Interviewer: The target is a bacterial aldehyde dehydrogenase, or possibly one domain of it: MNISDETTAKEAIDMWRSKAPKEQLRRIRQAIETLELNQMHYENRGNEKGVIRSENAIDILSQRRMEIESEL

The starting binder is an antibody Fv: VH: EVQLVQSGAEVKKPGSSVKVSCKASGYTFTRKYMHWVRQAPGQGLEWIGEIDPKSGTTKYNQKFKDRATLTVDKSTSTAYMELSSLRSEDTAVYYCARDFSFERPGYFHVWGQGTLVTVSS VL: DIQMTQSPSSVSASVGDRVTITCKASQSISNYLAWYQQKPGKSPKLLIYKANNLMSGVPSRFSDSGSGTDFTLTISSLQPEDFATYFCQQHQSPPWTFGGGTKVEIK

Backbone model:
């Protein structure tokens, strides 16, 4: 799954809900890491829209991570 | 353009303290860790510590934990490193460096220009 | 703490030479290794992250090989702008530790 914005982040979270909490966290952490690397490349090119889009997706995933972590 | 601009060179006496500033621009200050790294003349790089600018939470290299203090001022997007009880072996260039990852920290992507601190008797 | 042992401490080389710098970690760091270039009077510049990932704008003559504990930075054909000091750095776990550096200078 390609996670690049809020919409795809929400779709990924929904797709992962049936998985064990540890697997959900592993997938969320990997997705955030990928988005942060993409954000760095957007930043280097001066692509402000790409930076903001990445930040918004990261925020969605981070909120879900915190929800899962609070239930463990 | 992401920039980290540090305060100017300082000359200090042994036993005193120094406070180096690092003003950030071009990104959301609270979203990335800030690190401090030093380099003694002709030597390698030594990590001092990191701060999460959002929460103020710090982590220090054990070597420095009793003498180093990292702080931020979110209103001015400025990070600070204070080193106390200075000795001659603290003579070094001090860098601030911004991480690009919160999930896998330790990537020093953007660096300040460095601040020379000279400790001499 | 993870110790990073870098060798050699210096290399004398000519333009066009292949230059190899090694970095050894005291314990496995998986692929969490970065390489920095530093020119005199300048701050370090990140070249390579997570072992094999070149930063944007870094020439393809720079590459890394290895994983676990043994890593090698290769400059396949040295250019005049490549004369600098190179540092490895592990980003597996804090404290973040650096190799001692390798100065690449003109023969």
């Amino acid at each position: 799954m390609n996670i690049s914005d809020e919409t795809t982040a929400k779709e990924a979270i929904d797709m992962w809900r049936s998985k064990a909490p540890k697997e959900q966290l592993r997938r969320i952490r990997q997705a955030i890491e990928t988005l942060e690397l993409n954000q760095m490349h957007y930043e280097n090119r001066g692509n402000e829209k790409g930076v903001i889009r990445s930040e918004n997706a990261i925020d969605i995933l981070s909120q879900r991570r915190m929800e899962i972590e609070s239930e463990l | 353009e992401v920039q980290l601009v540090q305060s100017g060179a300082e000359v200090k006496k042994p036993g005193s303290s120094v406070k180096v500033s690092c003003k950030a621009s071009g990104y959301t200050f609270t979203r990335k860790y800030m690190h401090w790294v030093r380099q003694a003349p002709g030597q390698g790089l030594e990590w001092i510590g990191e701060i999460d600018p959002k929460s103020g939470t710090t982590k220090y290299n054990q070597k420095f934990k009793d003498r180093a203090t990292l702080t931020v001022d979110k209103s001015t997007s400025t990070a600070y490193m204070e080193l106390s009880s200075l000795r001659s072996e603290d003579t070094a260039v001090y860098y601030c460096a911004r991480d690009f990852s919160f999930e896998r920290p330790g990537y020093f992507h953007v660096w300040g220009q460095g601040t020379l601190v000279t400790v001499s008797s | 703490d993870i110790q990073m042992t870098q060798s050699p401490s210096s290399v004398s080389a000519s333009v066009g030479d292949r230059v190899t710098i090694t970095c050894k970690a005291s314990q496995s760091i998986s692929n969490y290794l970065a390489w920095y270039q530093q020119k005199p009077g300048k701050s370090p510049k990140l070249l390579i992250y997570k072992a094999n990932n070149l930063m944007s704008g870094v020439p393809s003559r720079f590459s890394d090989s290895g994983s676990g504990t043994d890593f090698t930075l290769t400059i396949s054909s040295l250019q005049p702008e490549d004369f600098a000091t190179y540092f490895c750095q592990q980003h597996q776990s804090p404290p973040w530790t650096f190799g001692g550096g390798t100065k690449v200078e003109i023969k």

Where do they meet?

Designer: On a helical surface of the target. Every structure and binding change here is predicted by computer, with no laboratory measurement. H: and L: mark the antibody's heavy and light chains, target residues have no prefix, and numbering is sequential along each chain.

CDR-H3 and the light chain cover a hydrophobic patch at L37 and M40, with hydrogen bonds nearby to E36, H41 and N44. Around it, opposite charges pair up: H:E103 with R29 and R65, H:R98 with E43, H:R31 with E55 and D59, and L:K50 with E33.

Interviewer: Is binding better after H:E103T, in CDR-H3?

Designer: No, it's predicted to be worse. In the parent, meaning the best design so far, the glutamate lies against R29 and I32, pairs with R29 and R65, and hydrogen-bonds to E36 through its backbone. Threonine is shorter and neutral, so lost charge pairing is a plausible cause, but this candidate has no reliable placement to inspect.

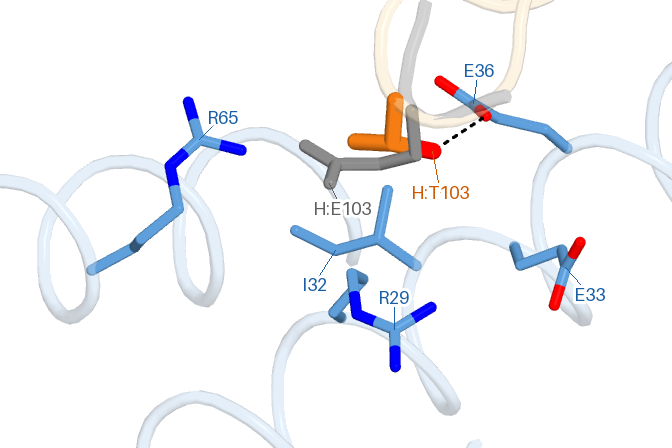
H:E103T near R29, I32, E33, E36 and R65, with the old side chain gray, the new one orange and target residues blue. Throughout, dashed lines are the polar contacts of just the one model drawn; some don't hold up in repeat predictions, and the text doesn't count them.

Interviewer: Would H:H109N, in the same loop, count as affinity-maturing?

Designer: No, predicted affinity stays about flat, and the parent stays. Histidine rests on M40 and hydrogen-bonds to N44, while asparagine only grazes M40. H:E103 gains packing against E36, which may offset the loss.

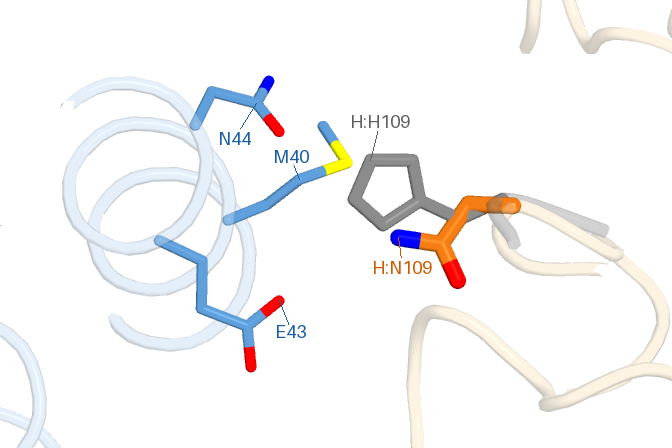
H:H109N beside M40, E43 and N44.

Interviewer: Would H:Y107L be preferred over the parent for engaging the target?

Designer: Yes, it's predicted to bind better and becomes the parent. This CDR-H3 tyrosine hardly reaches E33, whereas leucine settles against M40, and L:S56 gains a hydrogen bond to H41. A branched hydrocarbon suits methionine's flexible, nonpolar side chain, so better coverage of the patch may explain the gain.

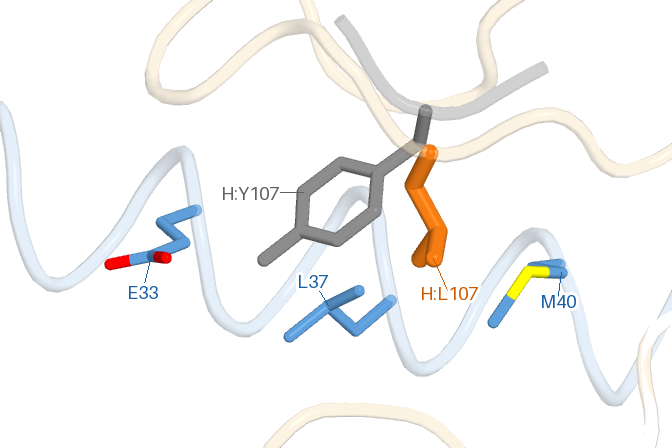
H:Y107L with E33, L37 and M40.

Interviewer: Does binding improve with L:Y49N, in the framework?

Designer: No, it's predicted to be far worse. The tyrosine lies across L37, M40 and H41 and hydrogen-bonds to H41. The candidate's position on the target is uncertain, but asparagine can still form hydrogen bonds, so I suspect the ring's breadth and reach are what it lacks.

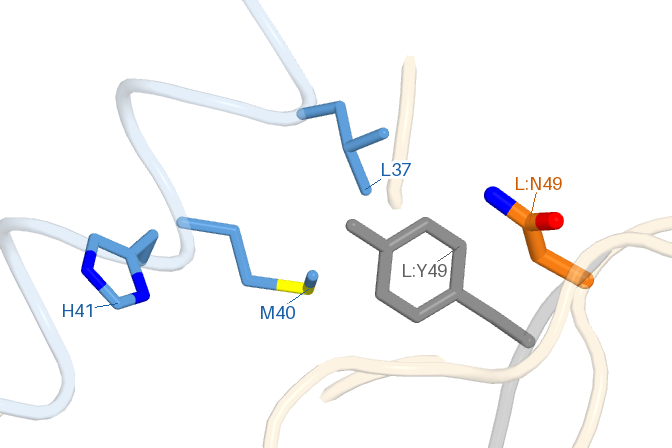
L:Y49N with L37, M40 and H41.

Interviewer: Does H:F102L, back in CDR-H3, mature affinity?

Designer: Yes, predicted affinity rises, and the substitution is carried forward. Either residue hydrogen-bonds to E36 through its backbone, and the neighboring H:E103 actually loses its backbone bond to E36. The contacts don't explain this gain.

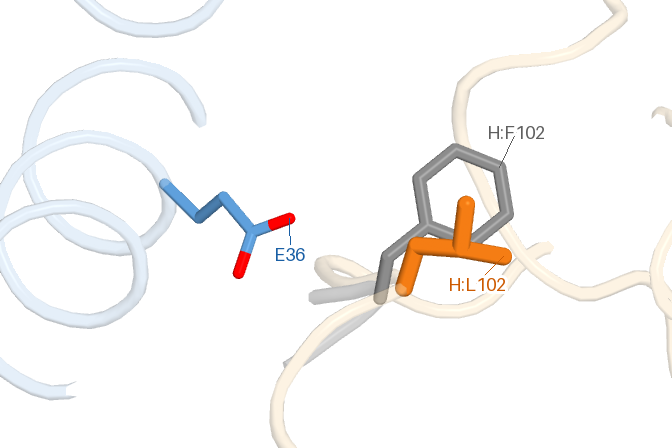
H:F102L beside E36.

Interviewer: Would a candidate combining H:L107K and L:S56R be preferred over this parent?

Designer: No, the parent is expected to bind far better. Lysine gives up the leucine's contact with M40 and finds no lasting partner. In CDR-L2, serine hydrogen-bonds to H41, makes a backbone hydrogen bond with N44 and touches R45, while arginine merely leans on H41. CDR-H3 also loses contacts with E36 and R29. Long, positive side chains may fit poorly here, but the blame can't be divided between them.

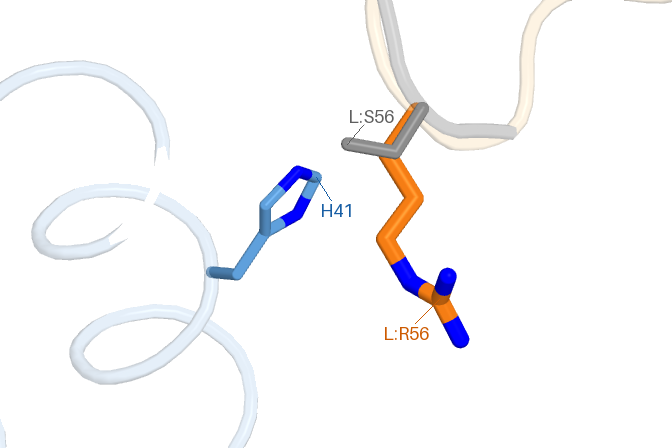
L:S56R beside H41, with the old binder laid onto the new pose.

Interviewer: Is binding better after H:H109N on the current parent?

Designer: No, this time it's predicted to be far worse. Histidine now sits against M40 and E43 and hydrogen-bonds to E43 and N44. Asparagine keeps only M40, and H:R31 loses its salt bridge to E55, although H:E103 regains its backbone bond to E36. The histidine seems to do more in this parent, so a substitution tolerated earlier can become costly as its surroundings change.

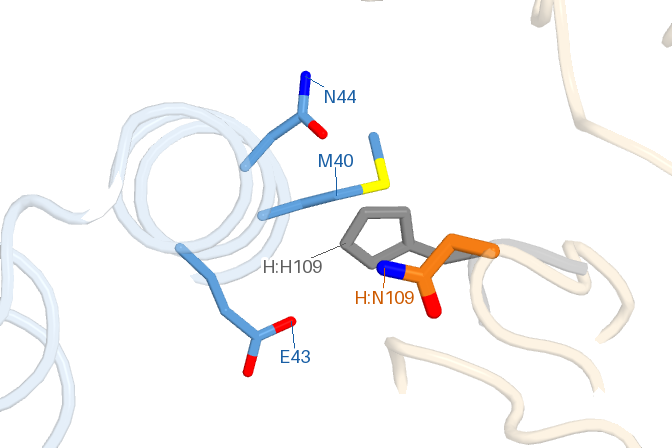
H:H109N with M40, E43 and N44.

Interviewer: Would you call H:R98H affinity-maturing?

Designer: No, it sharply erodes predicted affinity. Arginine at the base of CDR-H3 forms a salt bridge with E43, which the shorter, mostly neutral histidine scarcely reaches. New packing of H:F100 on Q39 and H:S101 on E36 apparently can't compensate.

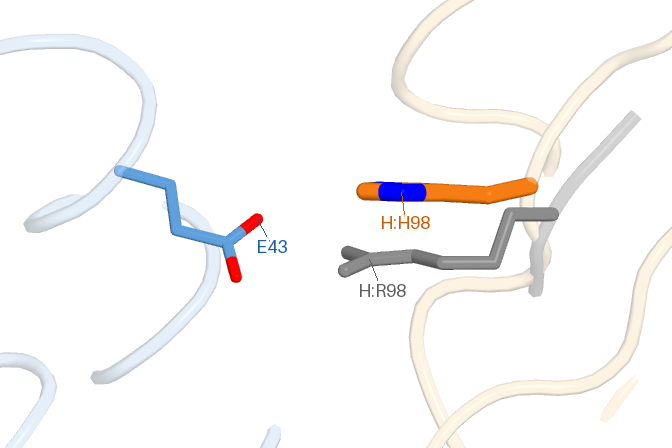
H:R98H beside E43.

Interviewer: Would H:E103A be chosen over the parent?

Designer: No, the parent is predicted to bind better. Alanine gives up the salt bridges to R29 and R65 and the close packing on R29 and I32, leaving faint contact with I32 and E36. As with threonine, the likely problem is that the target's arginines lose their negative partner.

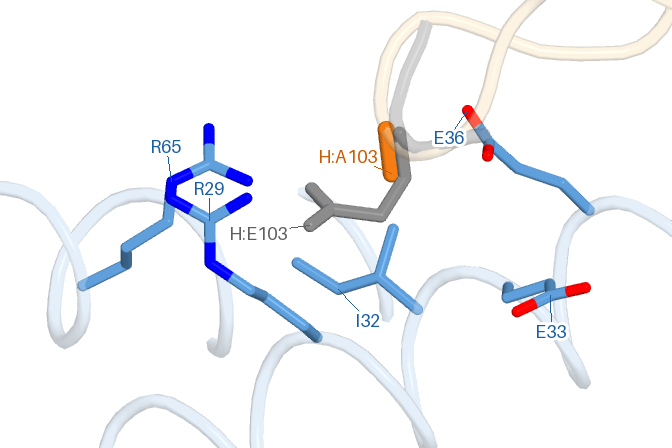
H:E103A among R29, I32, E33, E36 and R65.

Interviewer: Is binding stronger after H:F100T?

Designer: No, it's modelled as weaker. This CDR-H3 ring spans E33, E36, L37 and M40. Threonine reaches only M40, and H:H109 stops packing on E43. The smaller, more polar residue seems to surrender coverage without gaining anything in return.

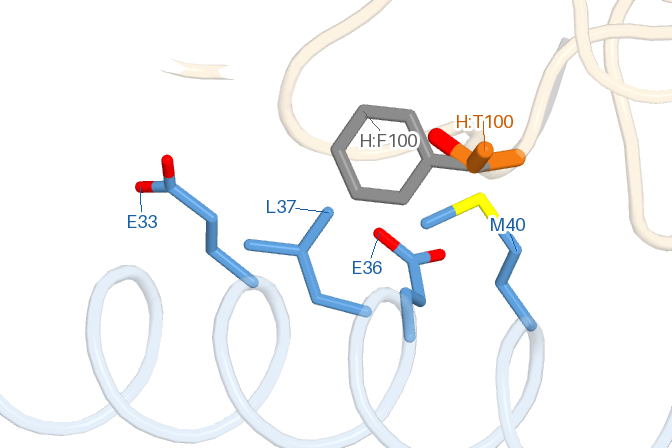
H:F100T with E33, E36, L37 and M40.

Interviewer: Is H:R98K an affinity-maturing change?

Designer: No, computed affinity is about level, so arginine stays. Lysine preserves the salt bridge to E43. Taken with the histidine result, that suggests this position needs a positive charge on a long side chain, and either residue supplies it.

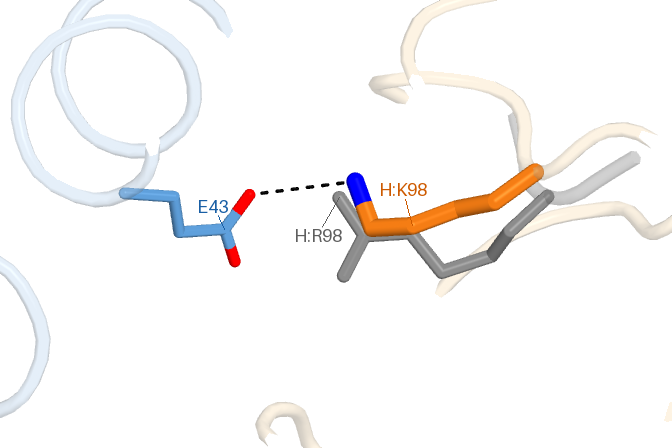
H:R98K beside E43.

Interviewer: Would H:E103W engage the target better than the parent?

Designer: No, the prediction favors the parent by a wide margin. Tryptophan lies against I32 and R65 but can't replace glutamate's salt bridges. H:R31 also loses its pairing with E55, while H:F100 picks up Q39. Extra surface appears to be a poor trade for charge here, and bulk may be why it fares worse than alanine.

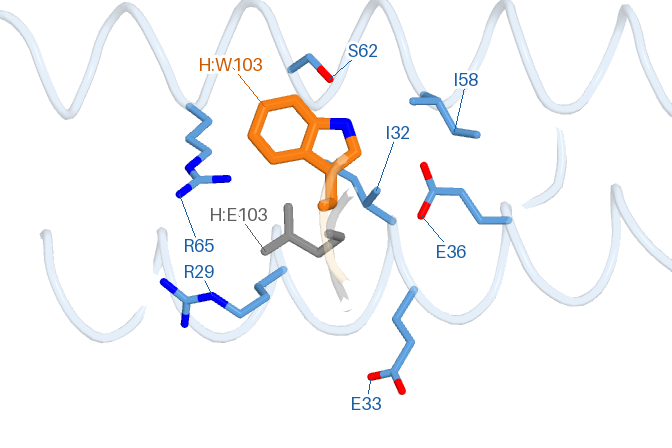
H:E103W among R29, I32, E33, E36, I58, S62 and R65.

Interviewer: Is binding better after H:K32R, in CDR-H1?

Designer: No, it's predicted to be much worse. Both residues hydrogen-bond to Q39, so the differences lie elsewhere. H:H109 loses its packing on E43 and its bond to N44, while H:F100 gains contact with Q39 and H:S101 with E36. Arginine's broader tip may shift the interface, though the contacts only partly account for so large a drop.

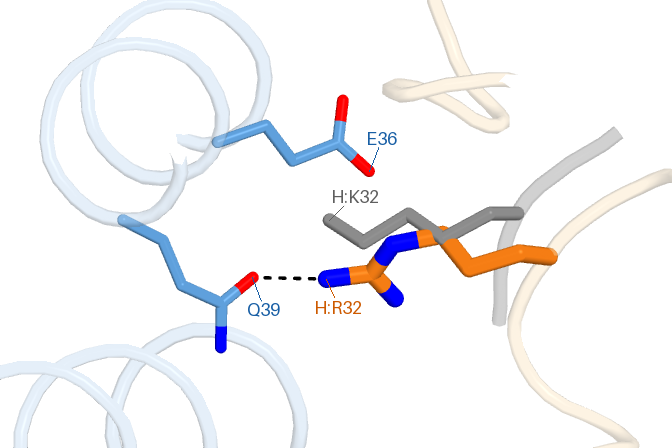
H:K32R near E36 and Q39.

Interviewer: Do H:S101D and H:L102F together mature affinity?

Designer: No, predicted affinity falls steeply. In the parent, the serine and the leucine's backbone hydrogen-bond to E36; the candidate has no trustworthy bound arrangement. Restoring phenylalanine undoes an earlier gain, but that alone just recreates a previous parent, which does dock. That points to aspartate for the uncertain placement, probably because its negative charge is repelled by E36.

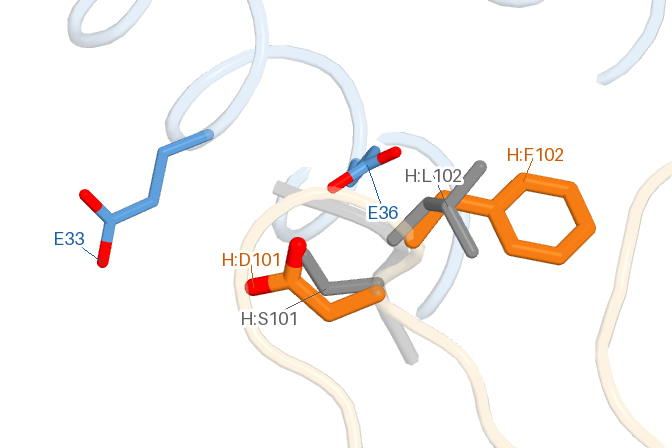
H:S101D and H:L102F near E33 and E36.

Interviewer: Would H:F100P with L:S56T be preferred over the parent?

Designer: Yes, it's predicted to bind better, and both substitutions are kept. Proline retains only M40 from the ring's broad footprint. Threonine keeps serine's hydrogen bond to H41 and its contact with R45, adds a backbone bond with H41, and packs against N44 in place of the backbone bond there.

Elsewhere, H:S101 gains packing on E36, H:E103 recovers its backbone bond to E36, and L:M55 reaches H41, while H:L107 leaves M40 and H:H109 stops packing on E43. Proline may stiffen the loop in a useful shape, and threonine's methyl may improve the fit, but neither is tested alone, so the credit belongs to the pair.

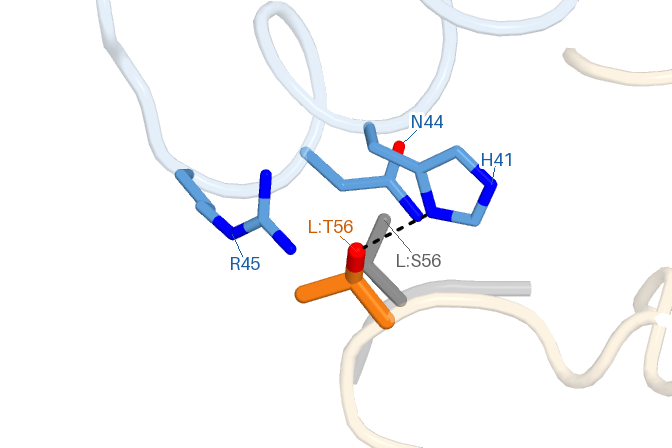
L:S56T with H41, N44 and R45.

Interviewer: Is binding better after L:Y32F, in CDR-L1?

Designer: Not better; it's predicted to be about unchanged, so the parent stays. Tyrosine only brushes E33, and phenylalanine, lacking the hydroxyl, makes no consistent contact. H:E103 comes close to the like-charged E33 and H:R31 loses its bridge to E55, with little apparent cost. The hydroxyl seems to contribute little.

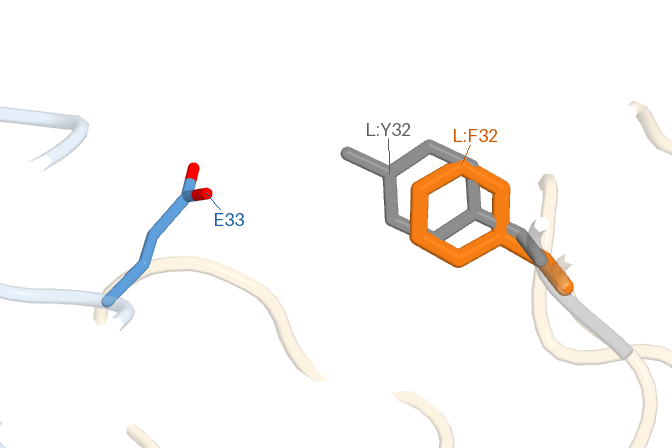
L:Y32F beside E33.

Interviewer: Which design comes out best overall?

Designer: The one carrying H:F100P, H:F102L, H:Y107L and L:S56T. It's predicted to bind far better than the start, with a confidently modelled interface. Its sequence is: VH: EVQLVQSGAEVKKPGSSVKVSCKASGYTFTRKYMHWVRQAPGQGLEWIGEIDPKSGTTKYNQKFKDRATLTVDKSTSTAYMELSSLRSEDTAVYYCARDPSLERPGLFHVWGQGTLVTVSS VL: DIQMTQSPSSVSASVGDRVTITCKASQSISNYLAWYQQKPGKSPKLLIYKANNLMTGVPSRFSDSGSGTDFTLTISSLQPEDFATYFCQQHQSPPWTFGGGTKVEIK

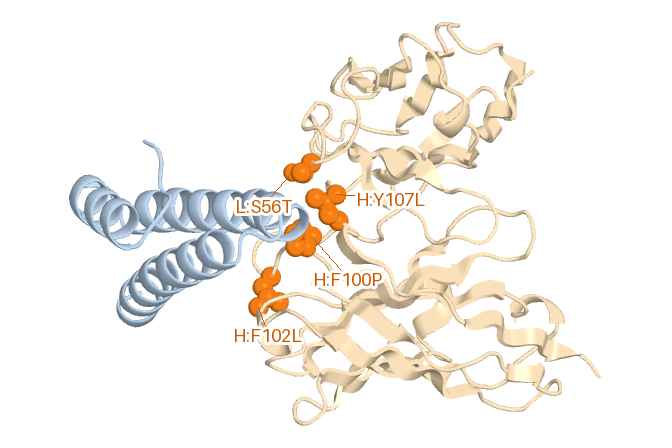
The whole final complex, with the target pale blue, the binder pale orange and side chains that differ from the start as orange spheres.

Interviewer: So what does this target want from a binder?

Designer: The predictions favor nonpolar cover over L37 and M40, surrounded by matched charges and hydrogen bonds. At the center, that means an aromatic ring at L:Y49, supported by L:M55, and histidine at H:H109 linking M40 to N44. They favor leucine over the starting aromatics at H:L102 and H:L107, and H:P100 together with L:T56.

Around that center, they favor an acid at H:E103 for R29 and R65, a long positive side chain at H:R98 for E43, a small neutral hydrogen-bond donor at H:S101 for E36, and lysine at H:K32 for Q39. H:R31 and H:R104 also pair with target acids, though neither is varied.

They argue against removing the charge at H:E103 or H:R98, placing an acid beside E36, putting a small polar residue at L:Y49 or H:P100, and adding positive charges at H:L107 and L:T56 together. Even swaps that keep the charge need checking by position: lysine for arginine is tolerated facing E43, while arginine for lysine facing Q39 is predicted to cost a great deal.